Student: What are the two sequences?

Tutor: The target is YcgZ, a two-component-system connector protein from Pantoea, possibly just one domain of it: MHNSGNRKPADRFRNHYASDEAEARAFNMGTVVYELIDSGTVISRKSVCCKLLARLERCESPEEEHLYFRMIRSLFGRH

The starting binder is a nanobody, numbered sequentially along its chain: QVQLQESGGGLVQAGGSLRLSCAASGITISGQLLAWYRQTPGKQRERIAIIADYGIAYYVDSVKGRFTISRDDAKNTMYLQMNSLIPEDTAVYYCNLIYIGEHGSIEFWGRGTQVTVSS

The predicted pose of the binder on its target:
């Protein structure tokens, strides 16, 4: 399994395999956090959840949608 | 068997208010995503509001400020408070529960309830 530094957010949604889920989750969480920083919004479980909920409106595939559902679940359910 | 049952729809004058309820049975709503959709004839069903745990919600622009989604996990019920209704809000409103599994999600739907806003 390789970790490429040259991927865009959309590239992580086209071909999800179980071995890539943690990388896709980390990448998407990182982009959410940077969006919050750029907008001057306090980073919290609430503000991250709001961003993930907003992203659901623009999902392009069932795999992308499920990734966001799992990220939302993880914000409120401890591992 | 999972069932979602909407109630509270009906005829209301423009400017009025209405409160929809969605009672779930056969599944607990705690920990799951819940949404309201609406559909007018000839158009695609539209998600208008979605709510996560702790009441964190997102709304489409057309209803933001007028509609409030809420949940009462102890009663296994979701609500939609609709204020300042306009004729464009006339639609069938559907309750949606998103069960988030390890390998995928399963969506459950209510039968829908008609809301009609007269001018």
């Amino acid at each position: 399994m390789h970790n490429s530094g040259n991927r865009k957010p959309a590239d992580r949604f086209r071909n999800h395999y179980a071995s890539d889920e943690a990388e896709a989750r980390a990448f998407n969480m990182g982009t959410v956090v940077y969006e919050l920083i750029d907008s001057g919004t306090v980073i919290s479980r609430k503000s991250v959840c709001c961003k993930l909920l907003a992203r659901l409106e623009r999902c392009e595939s069932p795999e992308e949608e499920h990734l966001y559902f799992r990220m939302i679940r993880s914000l409120f359910g401890r591992h | 068997q999972v069932q979602l049952q909407e109630s509270g729809g009906g005829l209301v004058q423009a400017g009025g208010s209405l409160r929809l309820s969605c009672a779930a049975s056969g599944i607990t709503i705690s920990g799951q995503l819940l949404a309201w959709y609406r559909q007018t004839p000839g158009k695609q069903r539209e998600r208008i509001a979605i709510i996560a745990d702790y009441g964190i919600a997102y709304y489409v622009d057309s209803v933001k400020g007028r509609f409030t989604i809420s949940r009462d996990d102890a009663k296994n019920t979701m609500y939609l408070q609709m204020n300042s209704l306009i004729p464009e809000d006339t639609a069938v409103y559907y309750c949606n529960l998103i069960y988030i599994g390890e390998h995928g999600s399963i969506e459950f739907w209510g039968r829908g309830t008609q809301v009609t806003v007269s001018s």

Student: Where does it sit?

Tutor: On a mostly helical site. Binder CDR2 covers target Lys46, Cys49, Leu53, Ala54 and Phe76. CDR3 lies against target His66, Phe69, Arg70 and Arg73, and Leu33 of CDR1 meets target Phe69 and Ile72. Framework Arg47 forms a salt bridge with target Glu65.

All structures and binding outcomes here come from computation, not experiment. Each candidate carries substitutions in the binder and is compared with the baseline, the best design so far.

Student: What happens with alanine 57 to methionine, isoleucine 98 to tyrosine and isoleucine 100 to tryptophan?

Tutor: Predicted affinity falls sharply, and no reliable pose emerges. In the baseline, both CDR3 isoleucines rest on target Phe69, while Ala57 only grazes target Leu53. Three larger side chains may crowd the interface, though none can be singled out.

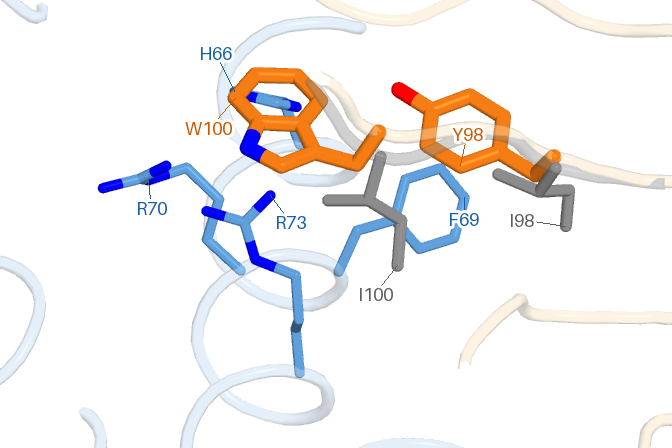
Isoleucine 100 to tryptophan and isoleucine 98 to tyrosine, overlaid near target Phe69 and Arg73, with old side chains gray, new ones orange and target residues blue. These views use one predicted model apiece and draw its polar contacts as dashes; some don't hold up in repeat predictions, and the text doesn't count them.

Student: And serine 30 to glycine with tyrosine 58 to histidine?

Tutor: This candidate ranks higher and becomes the baseline. In CDR2, His58 keeps the tyrosine's packing on target Leu53 and Ala54 and adds a hydrogen bond to target Glu57. Position 30 makes no lasting contact either way, so the polar histidine ring is the likelier explanation.

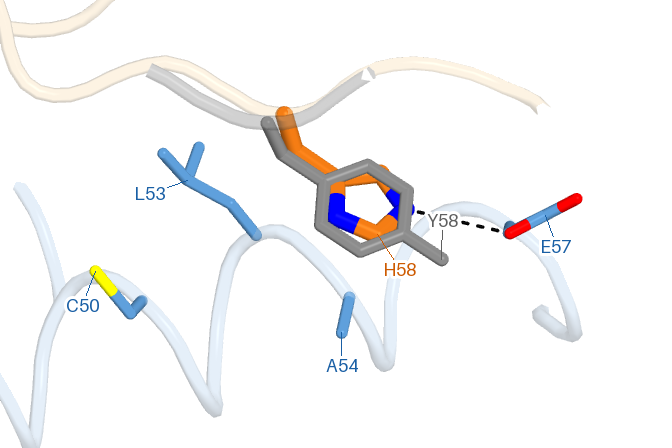
Tyrosine 58 to histidine beside target Leu53, Ala54 and Glu57.

Student: How about isoleucine 50 to valine, glycine 104 to proline and serine 105 to alanine?

Tutor: They are predicted to weaken binding greatly, leaving no trustworthy pose. Baseline Ile50 touches target Leu53, Gly104 hydrogen-bonds through its backbone to target His66, and Ser105 meets target Phe69. Valine has less reach and proline constrains the backbone, so either could matter.

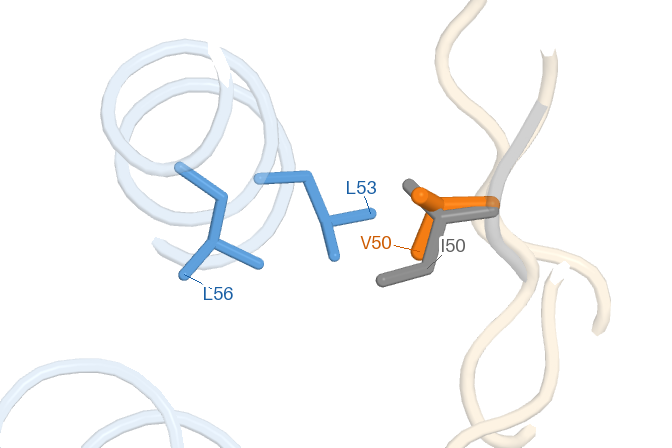
Isoleucine 50 to valine, overlaid near target Leu53 and Leu56.

Student: What about tyrosine 54 to valine, isoleucine 98 to valine and isoleucine 100 to asparagine?

Tutor: That ranks far lower, with no dependable placement. Tyr54 ordinarily lies on target Phe76 and the isoleucines on target Phe69. Shrinking two side chains and making another polar plausibly strips nonpolar cover from both rings.

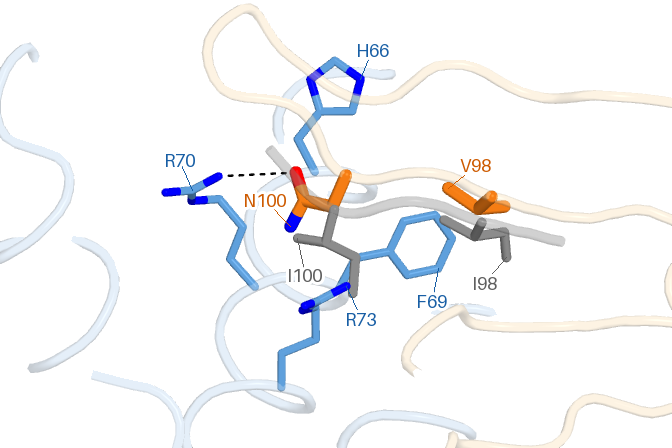
Isoleucine 100 to asparagine and isoleucine 98 to valine near target Phe69, Arg70 and Arg73.

Student: Suppose isoleucine 50 to valine comes with aspartate 53 to serine?

Tutor: Predicted affinity drops steeply, and the pose is again uncertain. The original residues contact target Leu53 and Phe76 respectively. Val50 recurs here, hinting that isoleucine's extra carbon matters, but it always has company.

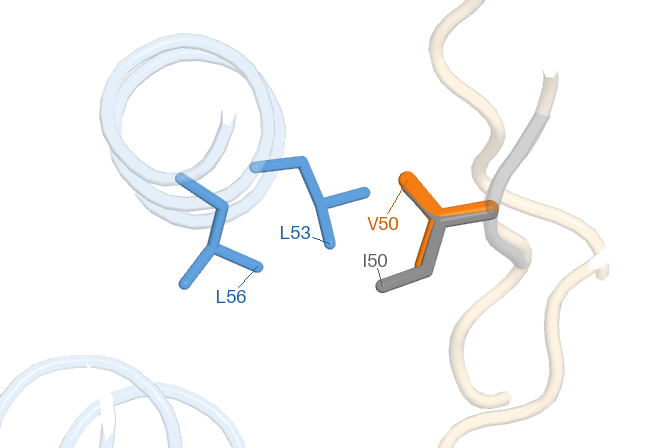
Isoleucine 50 to valine, superimposed beside target Leu53 and Leu56.

Student: What of isoleucine 56 to tyrosine, isoleucine 100 to leucine and glycine 104 to glutamate?

Tutor: Predicted affinity rises, and all three enter the baseline. Tyr56 retains contact with target Lys46, Cys49 and Phe76, though not Cys50; its broad ring may suit that patch. Leu100 stays on target Phe69 and Arg73, bonding to the latter through its backbone, while Glu104 gives up the bond to target His66.

Elsewhere, binder Arg47 bonds to the backbone of target Leu56, Val60 meets target Glu57, and Gly101 trades its bond to target His66 for one to Arg70. The credit cannot be divided.

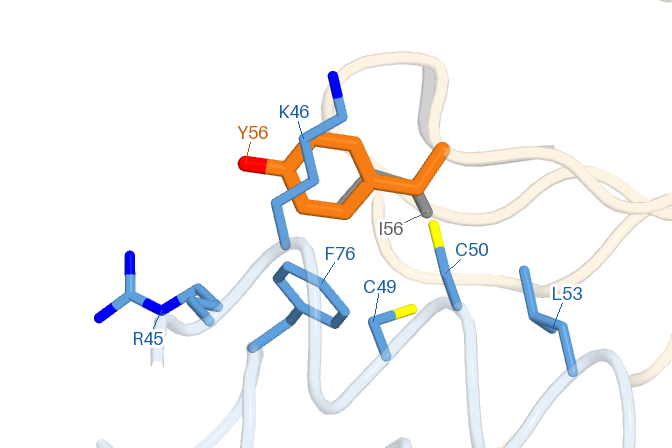
Isoleucine 56 to tyrosine among target Lys46, Cys49, Cys50 and Phe76.

Student: And leucine 100 to valine with histidine 103 to aspartate?

Tutor: The rank is essentially unchanged, so the baseline stays. Val100 keeps leucine's contacts and adds target Arg70, while position 103 remains peripheral. CDR3 gains backbone bonds to target His66, but Gly101 and Arg47 lose hydrogen bonds, perhaps an even trade.

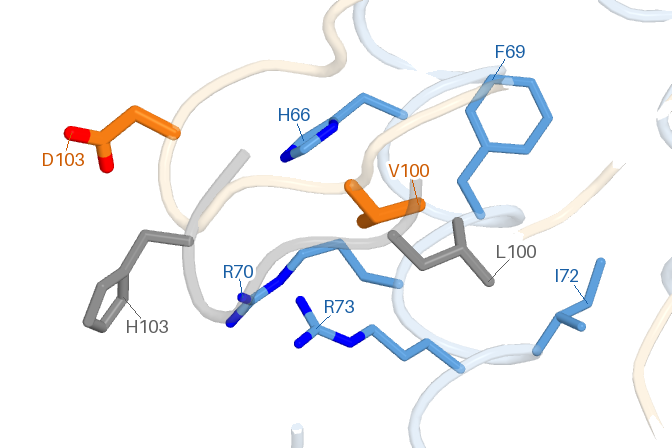
Leucine 100 to valine and histidine 103 to aspartate near target His66, Phe69 and Arg70.

Student: How does isoleucine 98 to tyrosine fare with glutamate 104 to glutamine?

Tutor: It ranks much lower. Tyr98 still reaches target Phe69, but the pose shifts: Ser105 leaves that ring and Gly101 loses its bond to target Arg73. Position 104 has little contact to lose, so tyrosine's bulk is the more plausible cause.

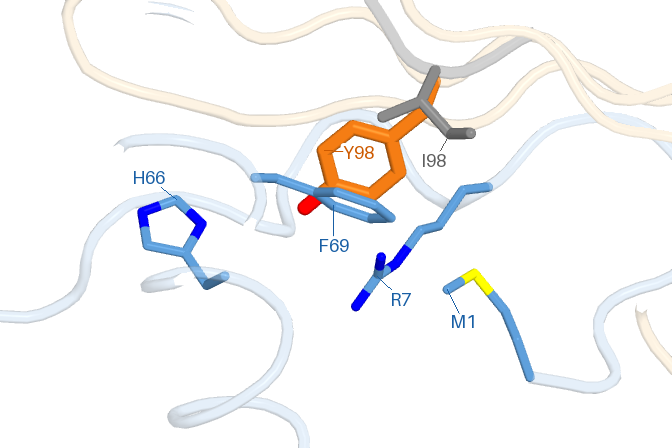
Isoleucine 98 to tyrosine near target His66 and Phe69, with the old binder laid onto the new pose.

Student: What comes of tyrosine 56 to arginine and histidine 103 to glutamate?

Tutor: A large fall in predicted affinity, without a credible pose. Baseline His103 hardly engages the target, whereas Tyr56 covers target Lys46, Cys49 and Phe76. Arginine would bring positive charge near target Arg45 and Lys46, which may be unfavorable.

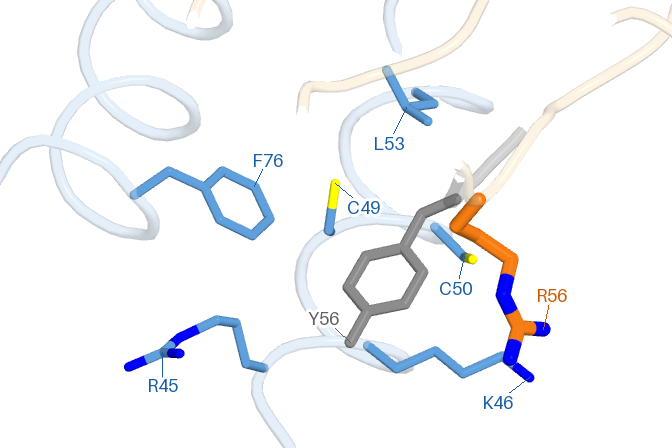
Tyrosine 56 to arginine, overlaid near target Arg45, Lys46 and Phe76.

Student: And glycine 101 to leucine with histidine 103 to aspartate?

Tutor: The pair is predicted to weaken binding. Gly101's backbone bonds to target Arg70 and Arg73 disappear, as does Leu100's to Arg73, and Leu101 merely brushes that arginine. Since Asp103 also appears in a neutral candidate, I suspect the loop needs glycine's flexibility.

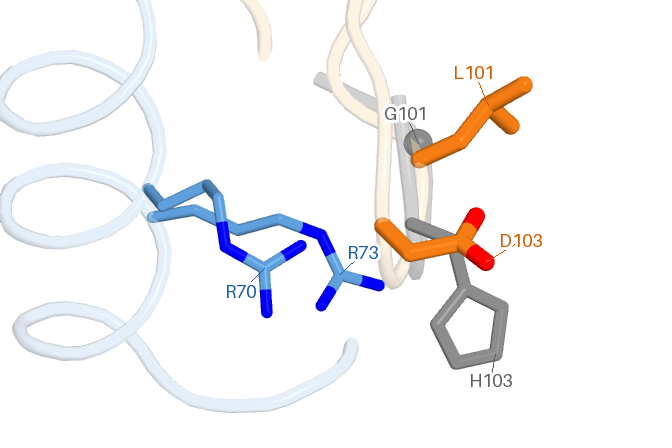
Glycine 101 to leucine and histidine 103 to aspartate beside target Arg70 and Arg73.

Student: What about aspartate 53 to serine with glutamate 102 to proline?

Tutor: This one ranks lower. Ser53 still touches target Phe76 and Pro102 keeps the backbone bond to target Arg70, but neighboring Gly101 loses its own bond to that arginine. Stiffening CDR3, or removing negative charge near a basic surface, could be responsible.

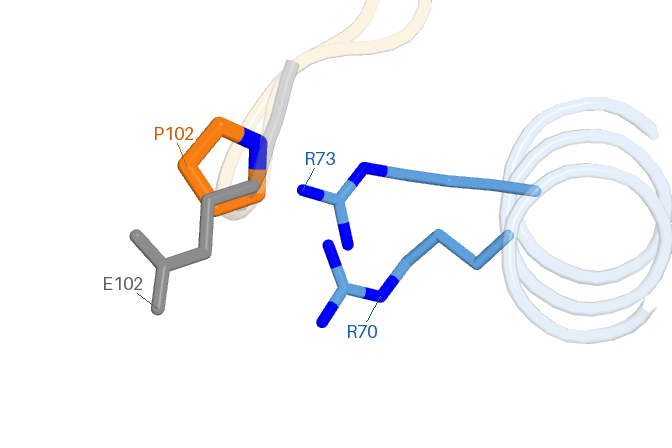
Glutamate 102 to proline near target Arg70 and Arg73.

Student: Suppose we take tyrosine 56 to aspartate, histidine 58 to leucine and glycine 101 to glutamate?

Tutor: Predicted affinity falls a long way. In a shifted pose, Asp56 forms a salt bridge with target Arg45 but leaves Lys46 and Cys49. Leu58 moves onto those two and cannot keep histidine's bond to target Glu57. Glu101 bonds to target His66 instead of Arg70 and Arg73. The new salt bridge apparently cannot repay these losses.

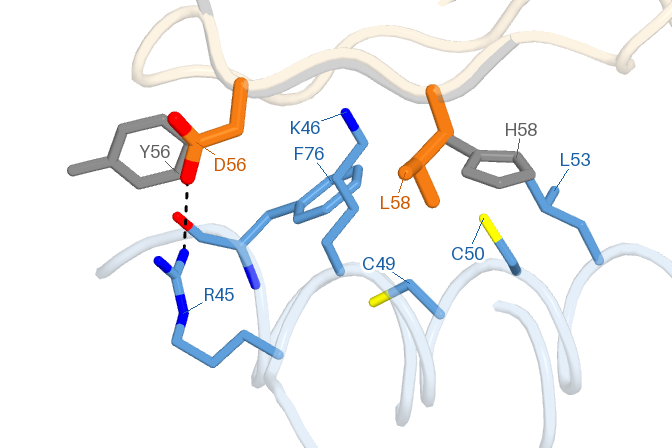
Histidine 58 to leucine and tyrosine 56 to aspartate near target Arg45, Lys46 and Leu53, with the old binder laid onto the new pose.

Student: How about isoleucine 50 to tryptophan, alanine 57 to tryptophan and glutamate 102 to glycine?

Tutor: The candidate ranks far lower. It adopts a different pose, with Trp50 on target Ala10, Gly30, Thr31 and Tyr34, and Trp57 on target Pro9. Gly102 lacks the former bond to target Arg70. Two large rings probably cannot fit where the smaller residues meet target Leu53.

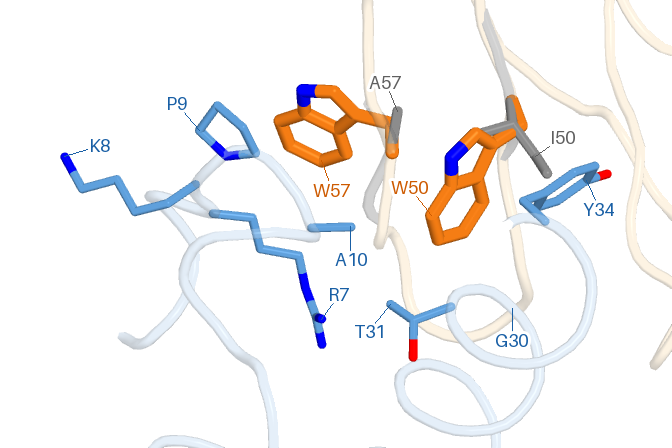
Isoleucine 50 to tryptophan and alanine 57 to tryptophan near target Pro9, Ala10 and Tyr34, with the old binder laid onto the new pose.

Student: And isoleucine 98 to tyrosine with serine 105 to phenylalanine?

Tutor: Together they are predicted to weaken binding severely. Both positions still contact target Phe69, and Phe105 adds His66 and Arg70, yet Gly101 loses its bonds to target Arg70 and Arg73. The added bulk may displace the loop.

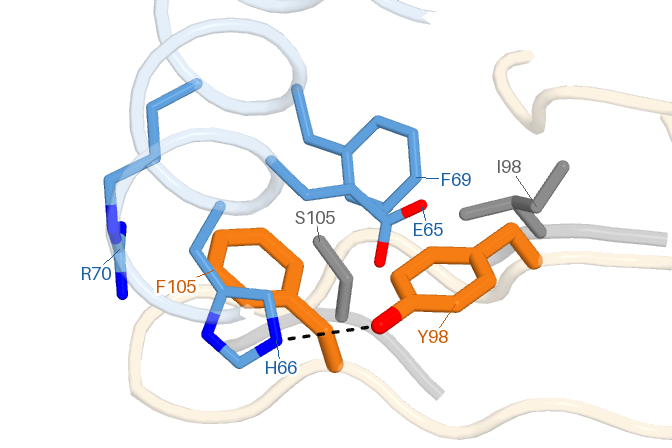
Serine 105 to phenylalanine and isoleucine 98 to tyrosine around target His66, Phe69 and Arg70.

Student: What happens with leucine 33 to tyrosine, isoleucine 50 to valine and tyrosine 56 to glycine?

Tutor: Predicted affinity plunges, and no convincing pose remains. These substitutions enlarge the residue on target Phe69 and Ile72, shorten the one on Leu53, and remove the ring on Lys46, Cys49 and Phe76. Any could upset the fit.

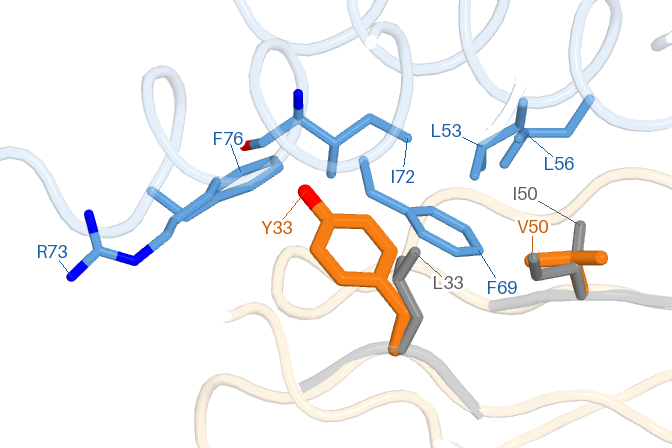
Leucine 33 to tyrosine and isoleucine 50 to valine, overlaid near target Leu53, Phe69 and Ile72.

Student: What of aspartate 53 to proline, leucine 100 to valine and serine 105 to threonine?

Tutor: This ranks higher and becomes the baseline. Pro53 stays on target Phe76, perhaps offering a better nonpolar surface. Val100 adds packing on target Arg70, and its backbone bond moves from Arg73 to Arg78. Thr105 reaches target His66 as well as Phe69.

Binder Gly31 and Glu107 gain bonds to target Arg73 and His66 respectively, while Gly101 and Glu102 lose theirs to the arginines, so those loop bonds are evidently replaceable. No one substitution can claim the gain.

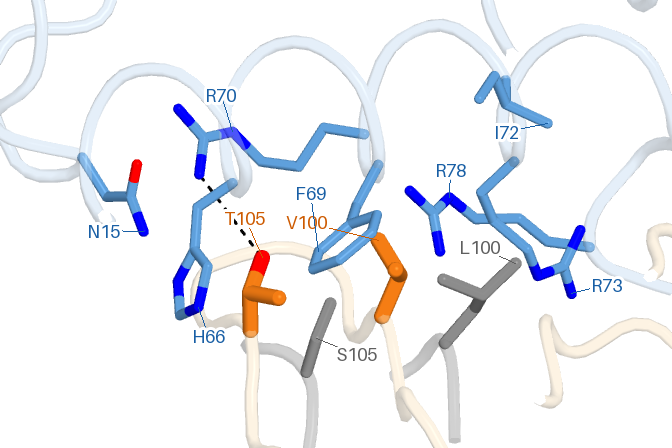
Leucine 100 to valine and serine 105 to threonine near target His66, Phe69 and Arg78.

Student: And alanine 52 to threonine, isoleucine 98 to valine and valine 100 to threonine?

Tutor: Predicted affinity falls heavily, with no secure pose. Baseline Ala52 sits on target Phe76, and Ile98 and Val100 on target Phe69. Adding hydroxyls beside both rings while trimming Ile98 may spoil the nonpolar packing.

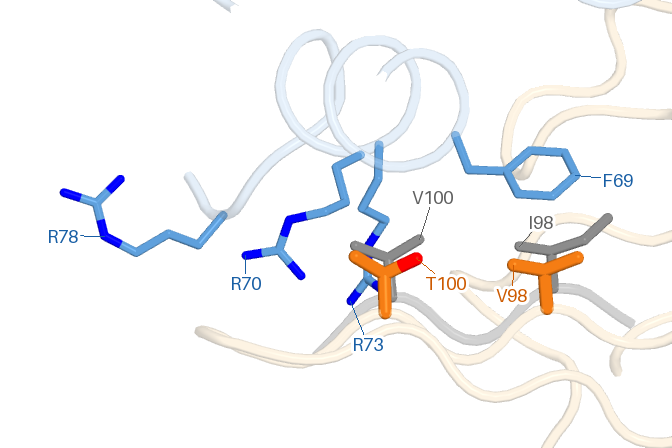
Valine 100 to threonine and isoleucine 98 to valine near target Phe69, Arg70 and Arg73.

Student: Which design is best overall?

Tutor: The one carrying Gly30, Pro53, Tyr56, His58, Val100, Glu104 and Thr105. It ranks far above the start, with a confidently predicted interface: QVQLQESGGGLVQAGGSLRLSCAASGITIGGQLLAWYRQTPGKQRERIAIIAPYGYAHYVDSVKGRFTISRDDAKNTMYLQMNSLIPEDTAVYYCNLIYVGEHETIEFWGRGTQVTVSS

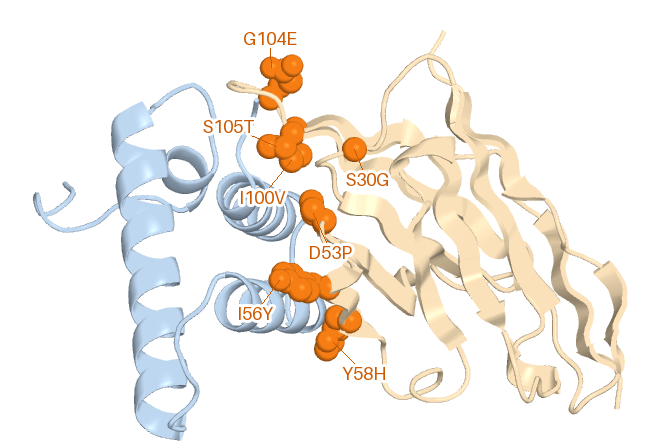
The final complex, with the target pale blue, the binder pale orange and side chains that differ from the start as orange spheres.

Student: So what does this target want from a binder?

Tutor: The predictions favor closely fitted cover for its hydrophobic residues. Target Phe69 takes aliphatic Leu33, Ile98 and isoleucine, leucine or valine at 100, with small Thr105 alongside. Target Phe76 takes compact Ala52 and Pro53 plus aromatic Tyr54 and Tyr56. Target Leu53 takes Ile50 and His58.

Polar partners complete the site: binder His58 for target Glu57, Arg47 for Glu65, Glu107 for His66, and backbone groups for Arg73 and Arg78.

The predictions disfavor aromatic bulk at binder positions 50, 98, 100 and 105, shortening Ile50 or Ile98, polar residues at 100, charge at 56 and replacing Gly101. Because substitutions always come in groups, each warning is an inference.